# Designing a minibinder for a BsuPI domain protein

The target is an intracellular proteinase inhibitor BsuPI domain-containing protein from Anaerobacillus.

Target sequence: MAYLEKKTSLLAFICMFSLLVGCGTNERSIEYSVGGNDNMTSILNVMKVGNVMRFKLSLTNETDEKVFLQFPSGQQFEIIVKDQSSNVVYKYSEGKMFTMAIVTREMAPGETLVWEDEWNEAVPGTYVITGELQIISVNGESVDRNQFITKKTINWEK

Starting binder: EREYLLRSGDGEPQRYILLYPEPFRDPNNRELIYMEFREVKTGKIVILDYDPKTQVLRKVFEPQ

Computed backbone of the complex, before any changes:
């Protein structure tokens, strides 16, 4: 029965036809990043946990060397959620205050840093989610902040 | 007296004075640290809580 998953070609045929029948539905959007560079991978993950929309930004040092990050303030990331009319309906920084001192964070080789946030007031609809790590330098070298911005469109149900 | 440059949301940074240099812990949740600031420009008071895990300051009270 479970012999040789290469015989899953027949099962893939069946699954492919089943997918064609149910092609217009996805259960949950898990989006992964296009951000970062060859040395640093960033990922924005948008998850549904009950009625809560959860955001997880992560950054991985893909090198075998230590990395020092600098942020321009106490705000290290931002999440912005816009509805289909481009109205901002959620923003991580809203209701918060940040020191305007530069923050330095160190990353060991292969280390992943994680930033989390959540929004529990989302109604059903389509949203464009922007995630940004507010990194201004890596190992003392300025970086283009657009490298660490990702956008994802999701359909939020229920 | 200690001045802090703080930014509210994505607005412009403003100067604040920390009114009580010693942190005040919530008697019902000792992980929360309250800080009271006066905005230099307006004299208005804002109370923030500090979450040491996230290092984020949240507005707990801001008078109109």
């Amino acid at each position: 029965m479970a012999y040789l998953e290469k015989k899953t070609s027949l099962l893939a045929f069946i699954c492919m036809f089943s997918l064609l029948v149910g092609c217009g539905t996805n259960e949950r959007s898990i989006e992964y990043s296009v951000g970062g560079n060859d040395n640093m991978t960033s990922i924005l993950n948008v998850m549904k946990v009950g009625n809560v929309m959860r955001f997880k930004l992560s950054l991985t040092n893909e090198t075998d060397e230590k990395v020092f990050l600098q942020f321009p303030s106490g705000q290290q990331f931002e999440i912005i959620v816009k509805d289909q009319s481009s109205n901002v309906v959620y923003k991580y920084s809203e209701g918060k205050m940040f020191t305007m001192a530069i923050v330095t964070r160190e990353m060991a080789p292969g280390e992943t840093l994680v930033w989390e946030d959540e929004w529990n007031e989302a109604v059903p609809g389509t949203y464009v989610i922007t995630g940004e790590l507010q990194i201004i330098s890596v190992n003392g070298e300025s970086v283009d902040r657009n490298q660490f911005i990702t956008k994802k469109t999701i359909n939020w149900e229920k | 007296e200690r001045e802090y440059l703080l930014r509210s949301g994505d607005g412009e940074p403003q100067r604040y004075i920390l009114l009580y240099p010693e942190p005040f812990r919530d008697p019902n949740n000792r992980e929360l640290i309250y800080m009271e600031f006066r905005e230099v420009k307006t004299g208005k008071i804002v109370i923030l809580d500090y979450d040491p895990k996230t290092q984020v300051l949240r507005k707990v009270f801001e008078p109109q």

All structures and binding effects described here are computed predictions, not laboratory measurements.

## 1. What does P13->Y do?

The binder's loop residue P13 rests against target M100. With tyrosine there, predicted binding is weaker, and the starting design remains the current lead. The mutant cannot be placed on the target with confidence. Proline's compact, rigid ring may shape this loop in a way tyrosine cannot.

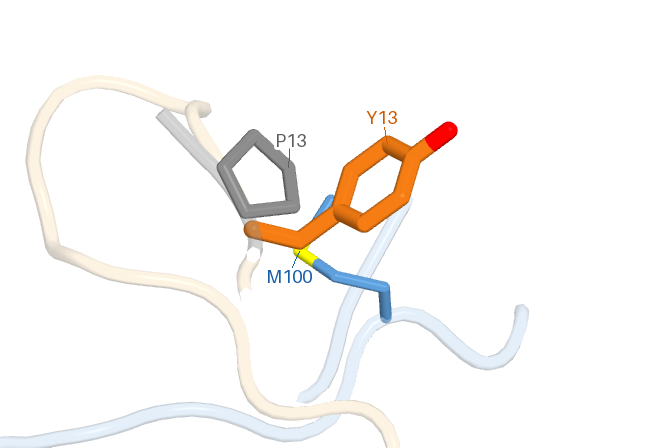
P13->Y laid onto the earlier pose near M100, with the old side chain gray, the new one orange and target residues blue. Throughout, dashed lines are the polar contacts of just the one model drawn; the discussion ignores those that don't recur across predictions.

## 2. How does Y16->K fare?

Y16, on the binder's second strand, lies against target M97. The mutant underperforms badly in silico and is dropped. No reliable pose emerges, perhaps because a flexible, charged lysine cannot replace the aromatic surface beside methionine.

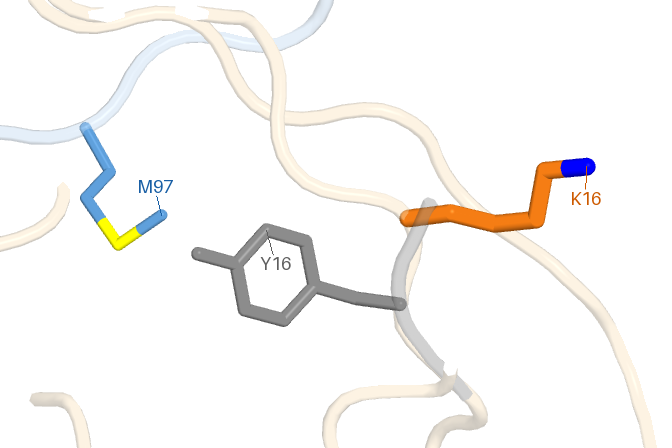
Y16->K laid onto the earlier pose near target M97.

## 3. What happens with L5->D and L57->F?

Binder L5, on the first strand, touches target M100, and L57, on the fifth, touches target M97. Each also hydrogen-bonds to its partner, backbone to backbone. The modelled interface improves, and this mutant becomes the current lead.

All these contacts survive, and F57 also reaches target T99. The larger ring may cover more surface, but the pair's effects cannot be separated.

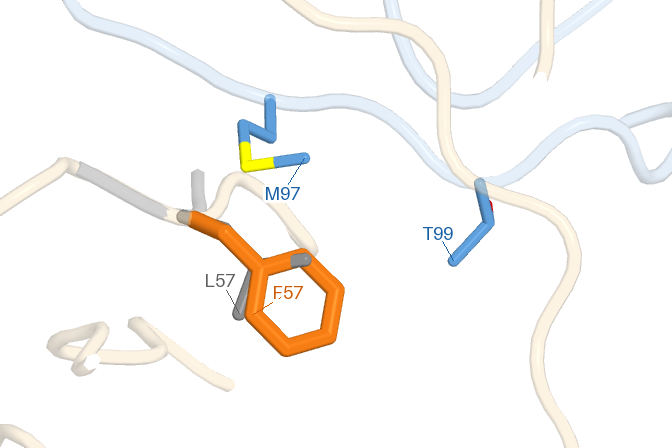
L57->F with target M97 and T99.

## 4. What follows from K59->I?

In the current lead, fifth-strand K59 touches target G95 and M97 and forms a backbone hydrogen bond with G95. The substitution brings a predicted gain and is carried forward.

I59 keeps those interactions and also meets target K96. Isoleucine suits strands and nonpolar neighbours, and removing a positive charge near the target's lysine may help too.

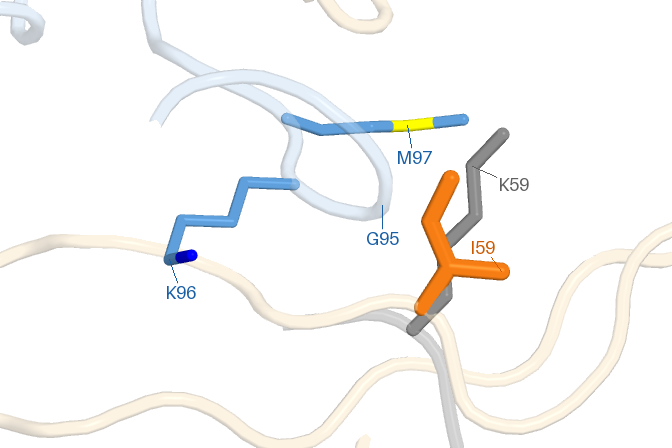
K59->I with target G95, K96 and M97.

## 5. What do S8->I and D10->T do together?

Binder S8, on the first strand, touches target M97, while D10, in the following loop, forms a salt bridge with target K91. Predicted binding is much weaker, so neither substitution is kept.

The mutant's position on the target is uncertain. Isoleucine may crowd the space serine occupied, and threonine cannot form a salt bridge. Either could be responsible.

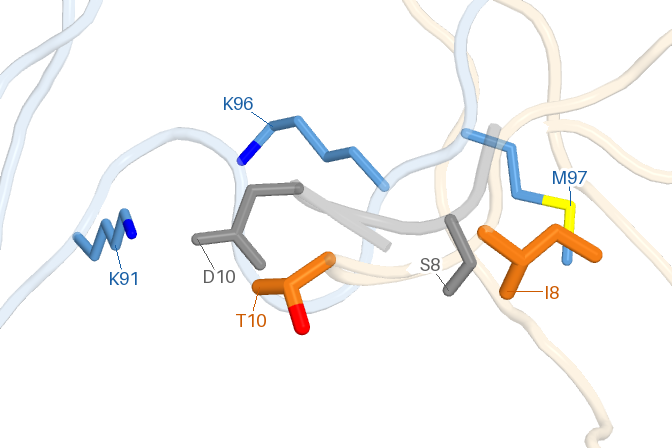
D10->T and S8->I laid onto the earlier pose near target K91, K96 and M97.

## 6. How do R58->K and E62->Y fare?

The binder's fifth-strand R58 only grazes target G95 and K96, and its loop residue E62 only grazes M97. This mutant outperforms the current lead in silico and replaces it.

K58 remains peripheral, whereas Y62 settles against target M97. Aromatic rings pair well with methionine, making that a plausible explanation, although neither substitution is tried alone.

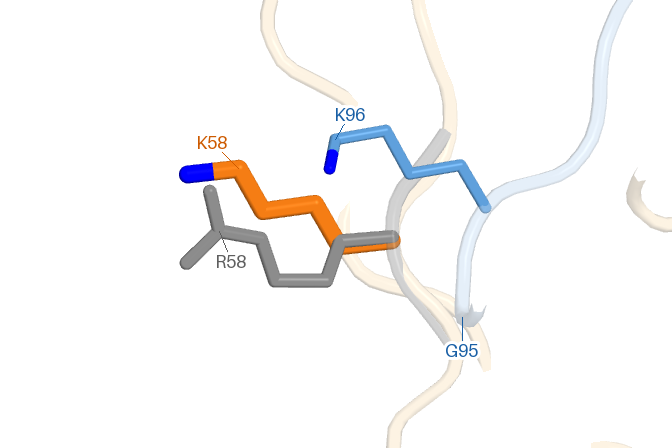
R58->K with target G95 and K96.

## 7. What comes of L48->M and I59->W?

Binder L48, on the fourth strand, touches target M97, and I59 lies along target G95, K96 and M97. The modelled interface deteriorates sharply, and the current lead stands.

M48 still meets M97, but W59 loses K96. Elsewhere, binder R7 loses its hydrogen bonds to target S73 and Q75, and S8 leaves M97. Tryptophan's bulk may shift the binder, though M48 could contribute.

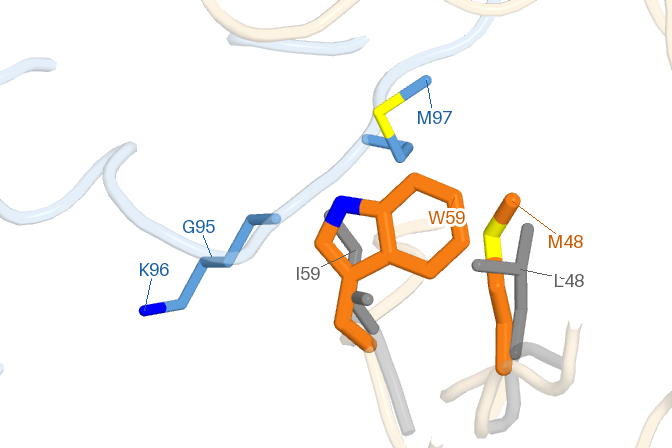
I59->W and L48->M with target G95, K96 and M97.

## 8. What is the effect of D10->K with I17->A?

Binder D10 bridges to target K91 while sitting near the like-charged target E78. I17, on the binder's second strand, has no lasting target contact. The result is a large predicted loss, and both substitutions are discarded.

Neither new residue holds a target contact, and binder R7 loses its hydrogen bond to target S73. The missing salt bridge is a likely cause, but trimming I17 might also loosen the binder's fold.

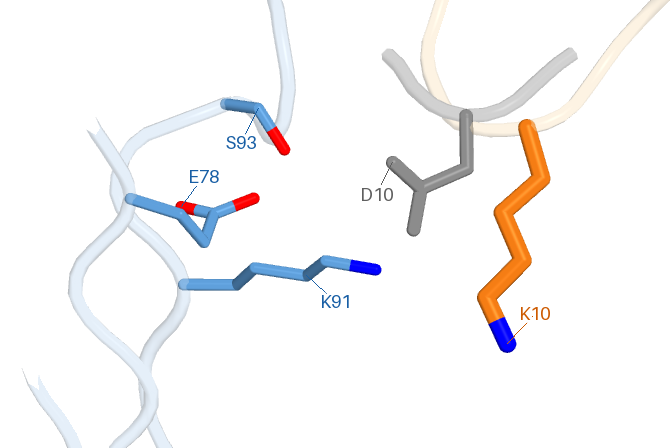
D10->K with target E78, K91 and S93.

## 9. What happens with S8->I and N28->K?

Binder S8 adjoins target M97, while the loop residue N28 makes no persistent target contact. The mutant underperforms the current lead by a wide margin in silico and is set aside.

As in mutant 5, no dependable pose is found. Their shared S8->I suggests there is little room for a branched side chain here, though it is never isolated.

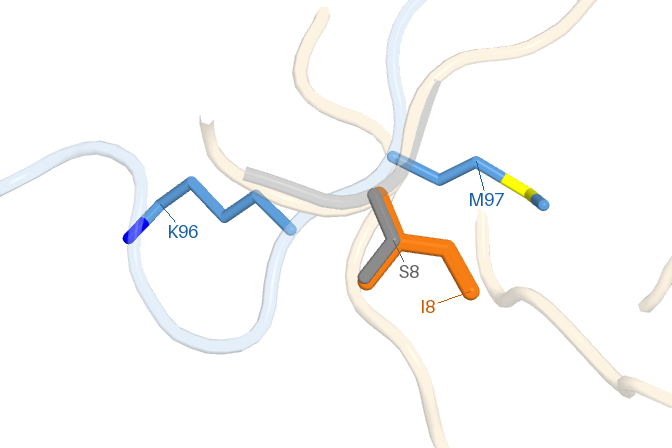
S8->I with target K96 and M97.

## 10. What do D5->E and D10->N change?

Binder D5 touches target M100 and bonds to its backbone, and D10 pairs with target K91. Predicted binding is weaker, leaving the current lead in place.

E5 preserves the contacts with M100, but N10 only brushes K91. Asparagine resembles aspartate without the charge, so the lost salt bridge is the likelier explanation.

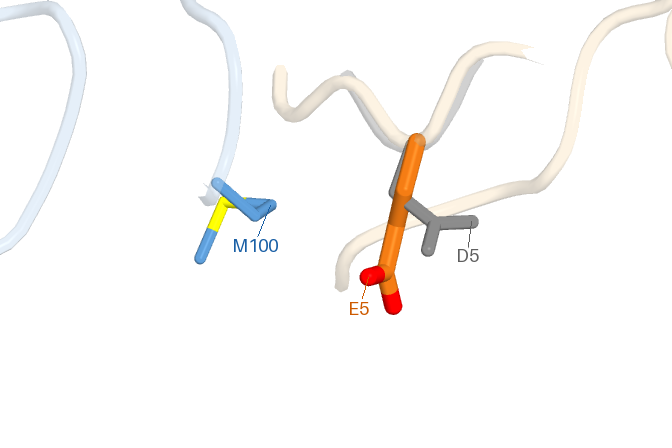
D5->E with target M100.

## 11. How does L6->I fare?

L6, on the binder's first strand, nestles against target M97 and T99. The modelled interface deteriorates greatly, so leucine stays.

I6 touches M97 and F98 instead. Binder F57 picks up target T99, while I59 loses target K96. Moving the side-chain branch closer to the backbone may disturb a close fit.

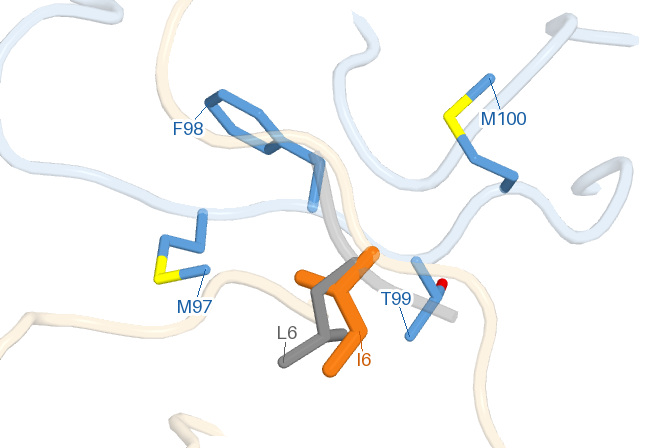
L6->I with target M97, F98, T99 and M100.

## 12. What does L6->F do?

Phenylalanine now replaces the same binder leucine beside target M97 and T99. This gives a predicted loss, smaller than with isoleucine, and is not adopted.

F6 retains both neighbours and adds target F98. However, binder R7 and G9 lose hydrogen bonds to target S73 and K96, respectively, and V56 leaves F98. Both mutants suggest that leucine's particular shape matters more than hydrophobicity alone.

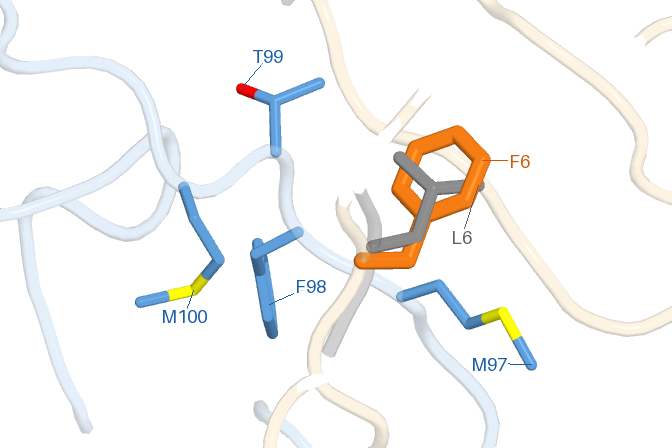
L6->F with target M97, F98, T99 and M100.

## 13. What follows from K41->A and P63->Q?

Neither of these binder loop residues touches the target consistently. Predicted binding is essentially unchanged, and the current lead is retained. The replacements also stay clear of the target, probably explaining the tolerance.

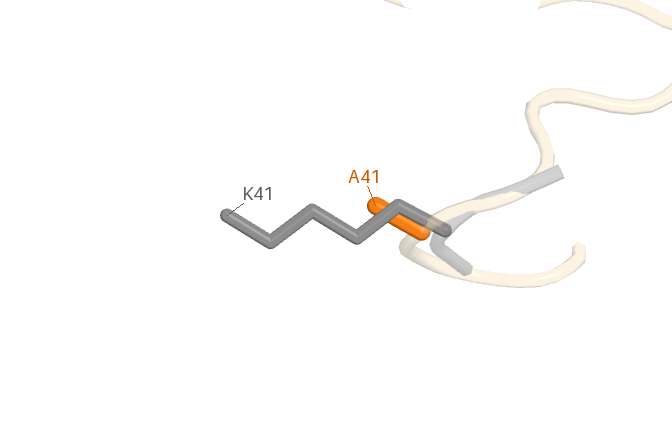
K41->A, with no target residue close enough to draw.

## 14. What comes of R2->I?

R2, early in the binder's first strand, has no stable target contact. The mutant performs about equally in silico and is not carried forward. I2 finds no partner either, so its hydrophobic surface apparently adds nothing.

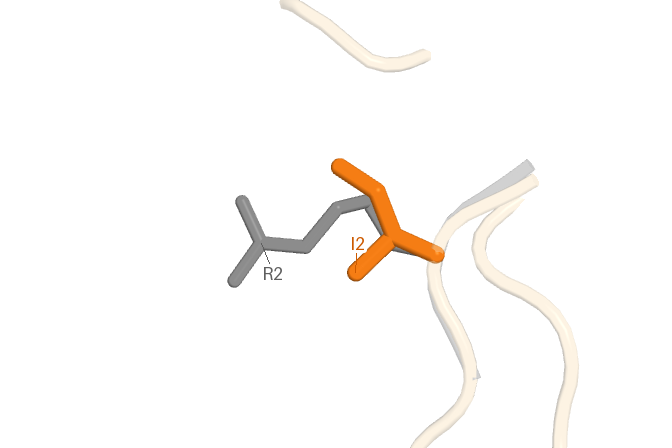
R2->I, with no target residue near enough to show.

## 15. What does D10->K do alone?

Binder D10 sits near target E78 and forms its salt bridge with target K91. Reversing the charge causes a large predicted loss, and aspartate stays.

K10 now lies near the like-charged K91, while binder R7 and G9 lose hydrogen bonds to target Q75 and K96, respectively. Attraction to K91 appears to outweigh repulsion from E78. This substitution could by itself account for mutant 8.

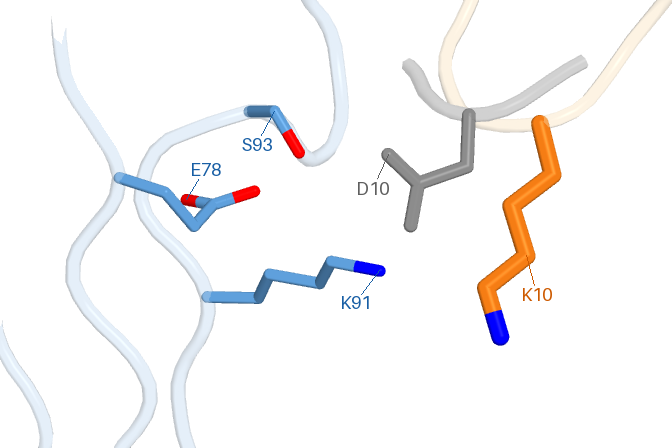
D10->K with target E78, K91 and S93.

## 16. How do D10->S and L48->V fare?

Binder D10 pairs with target K91, and L48 leans on target M97. The modelled interface deteriorates, and both substitutions are rejected.

S10 hydrogen-bonds to K91, while V48 scarcely reaches M97. Binder Y62 also loses M97, although F57 gains target T99. Both the missing charge and thinner packing around the methionine may contribute.

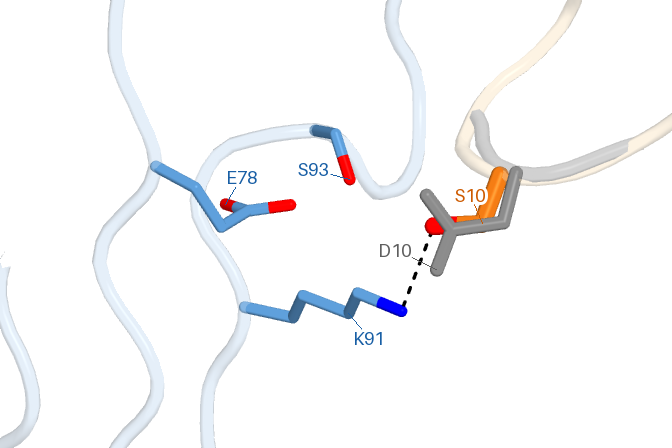
D10->S with target E78, K91 and S93.

## What does this target want from a binder?

The best design is mutant 6, carrying L5->D, L57->F, R58->K, K59->I and E62->Y. It far outperforms the starting design in silico, and its interface is predicted with confidence.

Final binder: EREYDLRSGDGEPQRYILLYPEPFRDPNNRELIYMEFREVKTGKIVILDYDPKTQVFKIVFYPQ

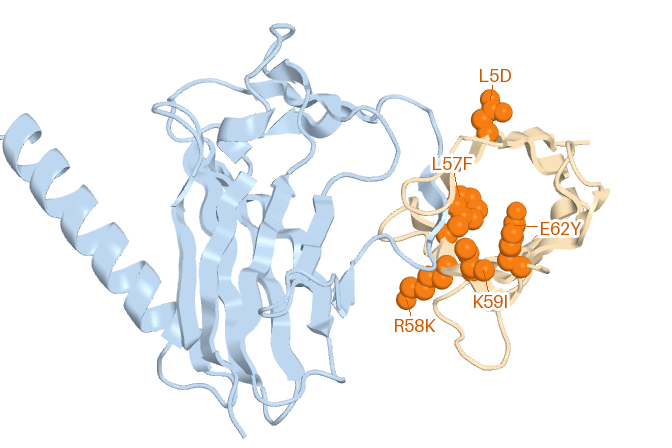
The final complex, with the target pale blue, the binder pale orange and side chains that differ from the start as orange spheres.

The predictions favor backbone pairing along the target's G95 to M100 stretch. Binder D5, R7 and G9 bond to target M100, F98 and K96, while binder F57 and I59 bond to M97 and G95. The side chain of position 5 seems less important, since leucine, aspartate and glutamate all make the same contacts.

They also favor nonpolar and aromatic side chains around target M97, supplied by binder L6, Y16, L48, F57, I59 and Y62. Fit matters: leucine is preferred at 6, isoleucine at 59 and probably a small residue at 8. Around this cluster, the favored design keeps P13 against target M100, R7 bonded to target S73 and Q75, and a negative charge at 10 facing target K91.

The predictions argue against lysine at binder positions 10 and 16, tyrosine at 13, and isoleucine or phenylalanine at 6. Neutral residues at 10, isoleucine at 8, tryptophan at 59 and replacements for L48 also look unfavorable, though these appear only in paired substitutions. The changes tried at 2, 41 and 63 offer no predicted benefit.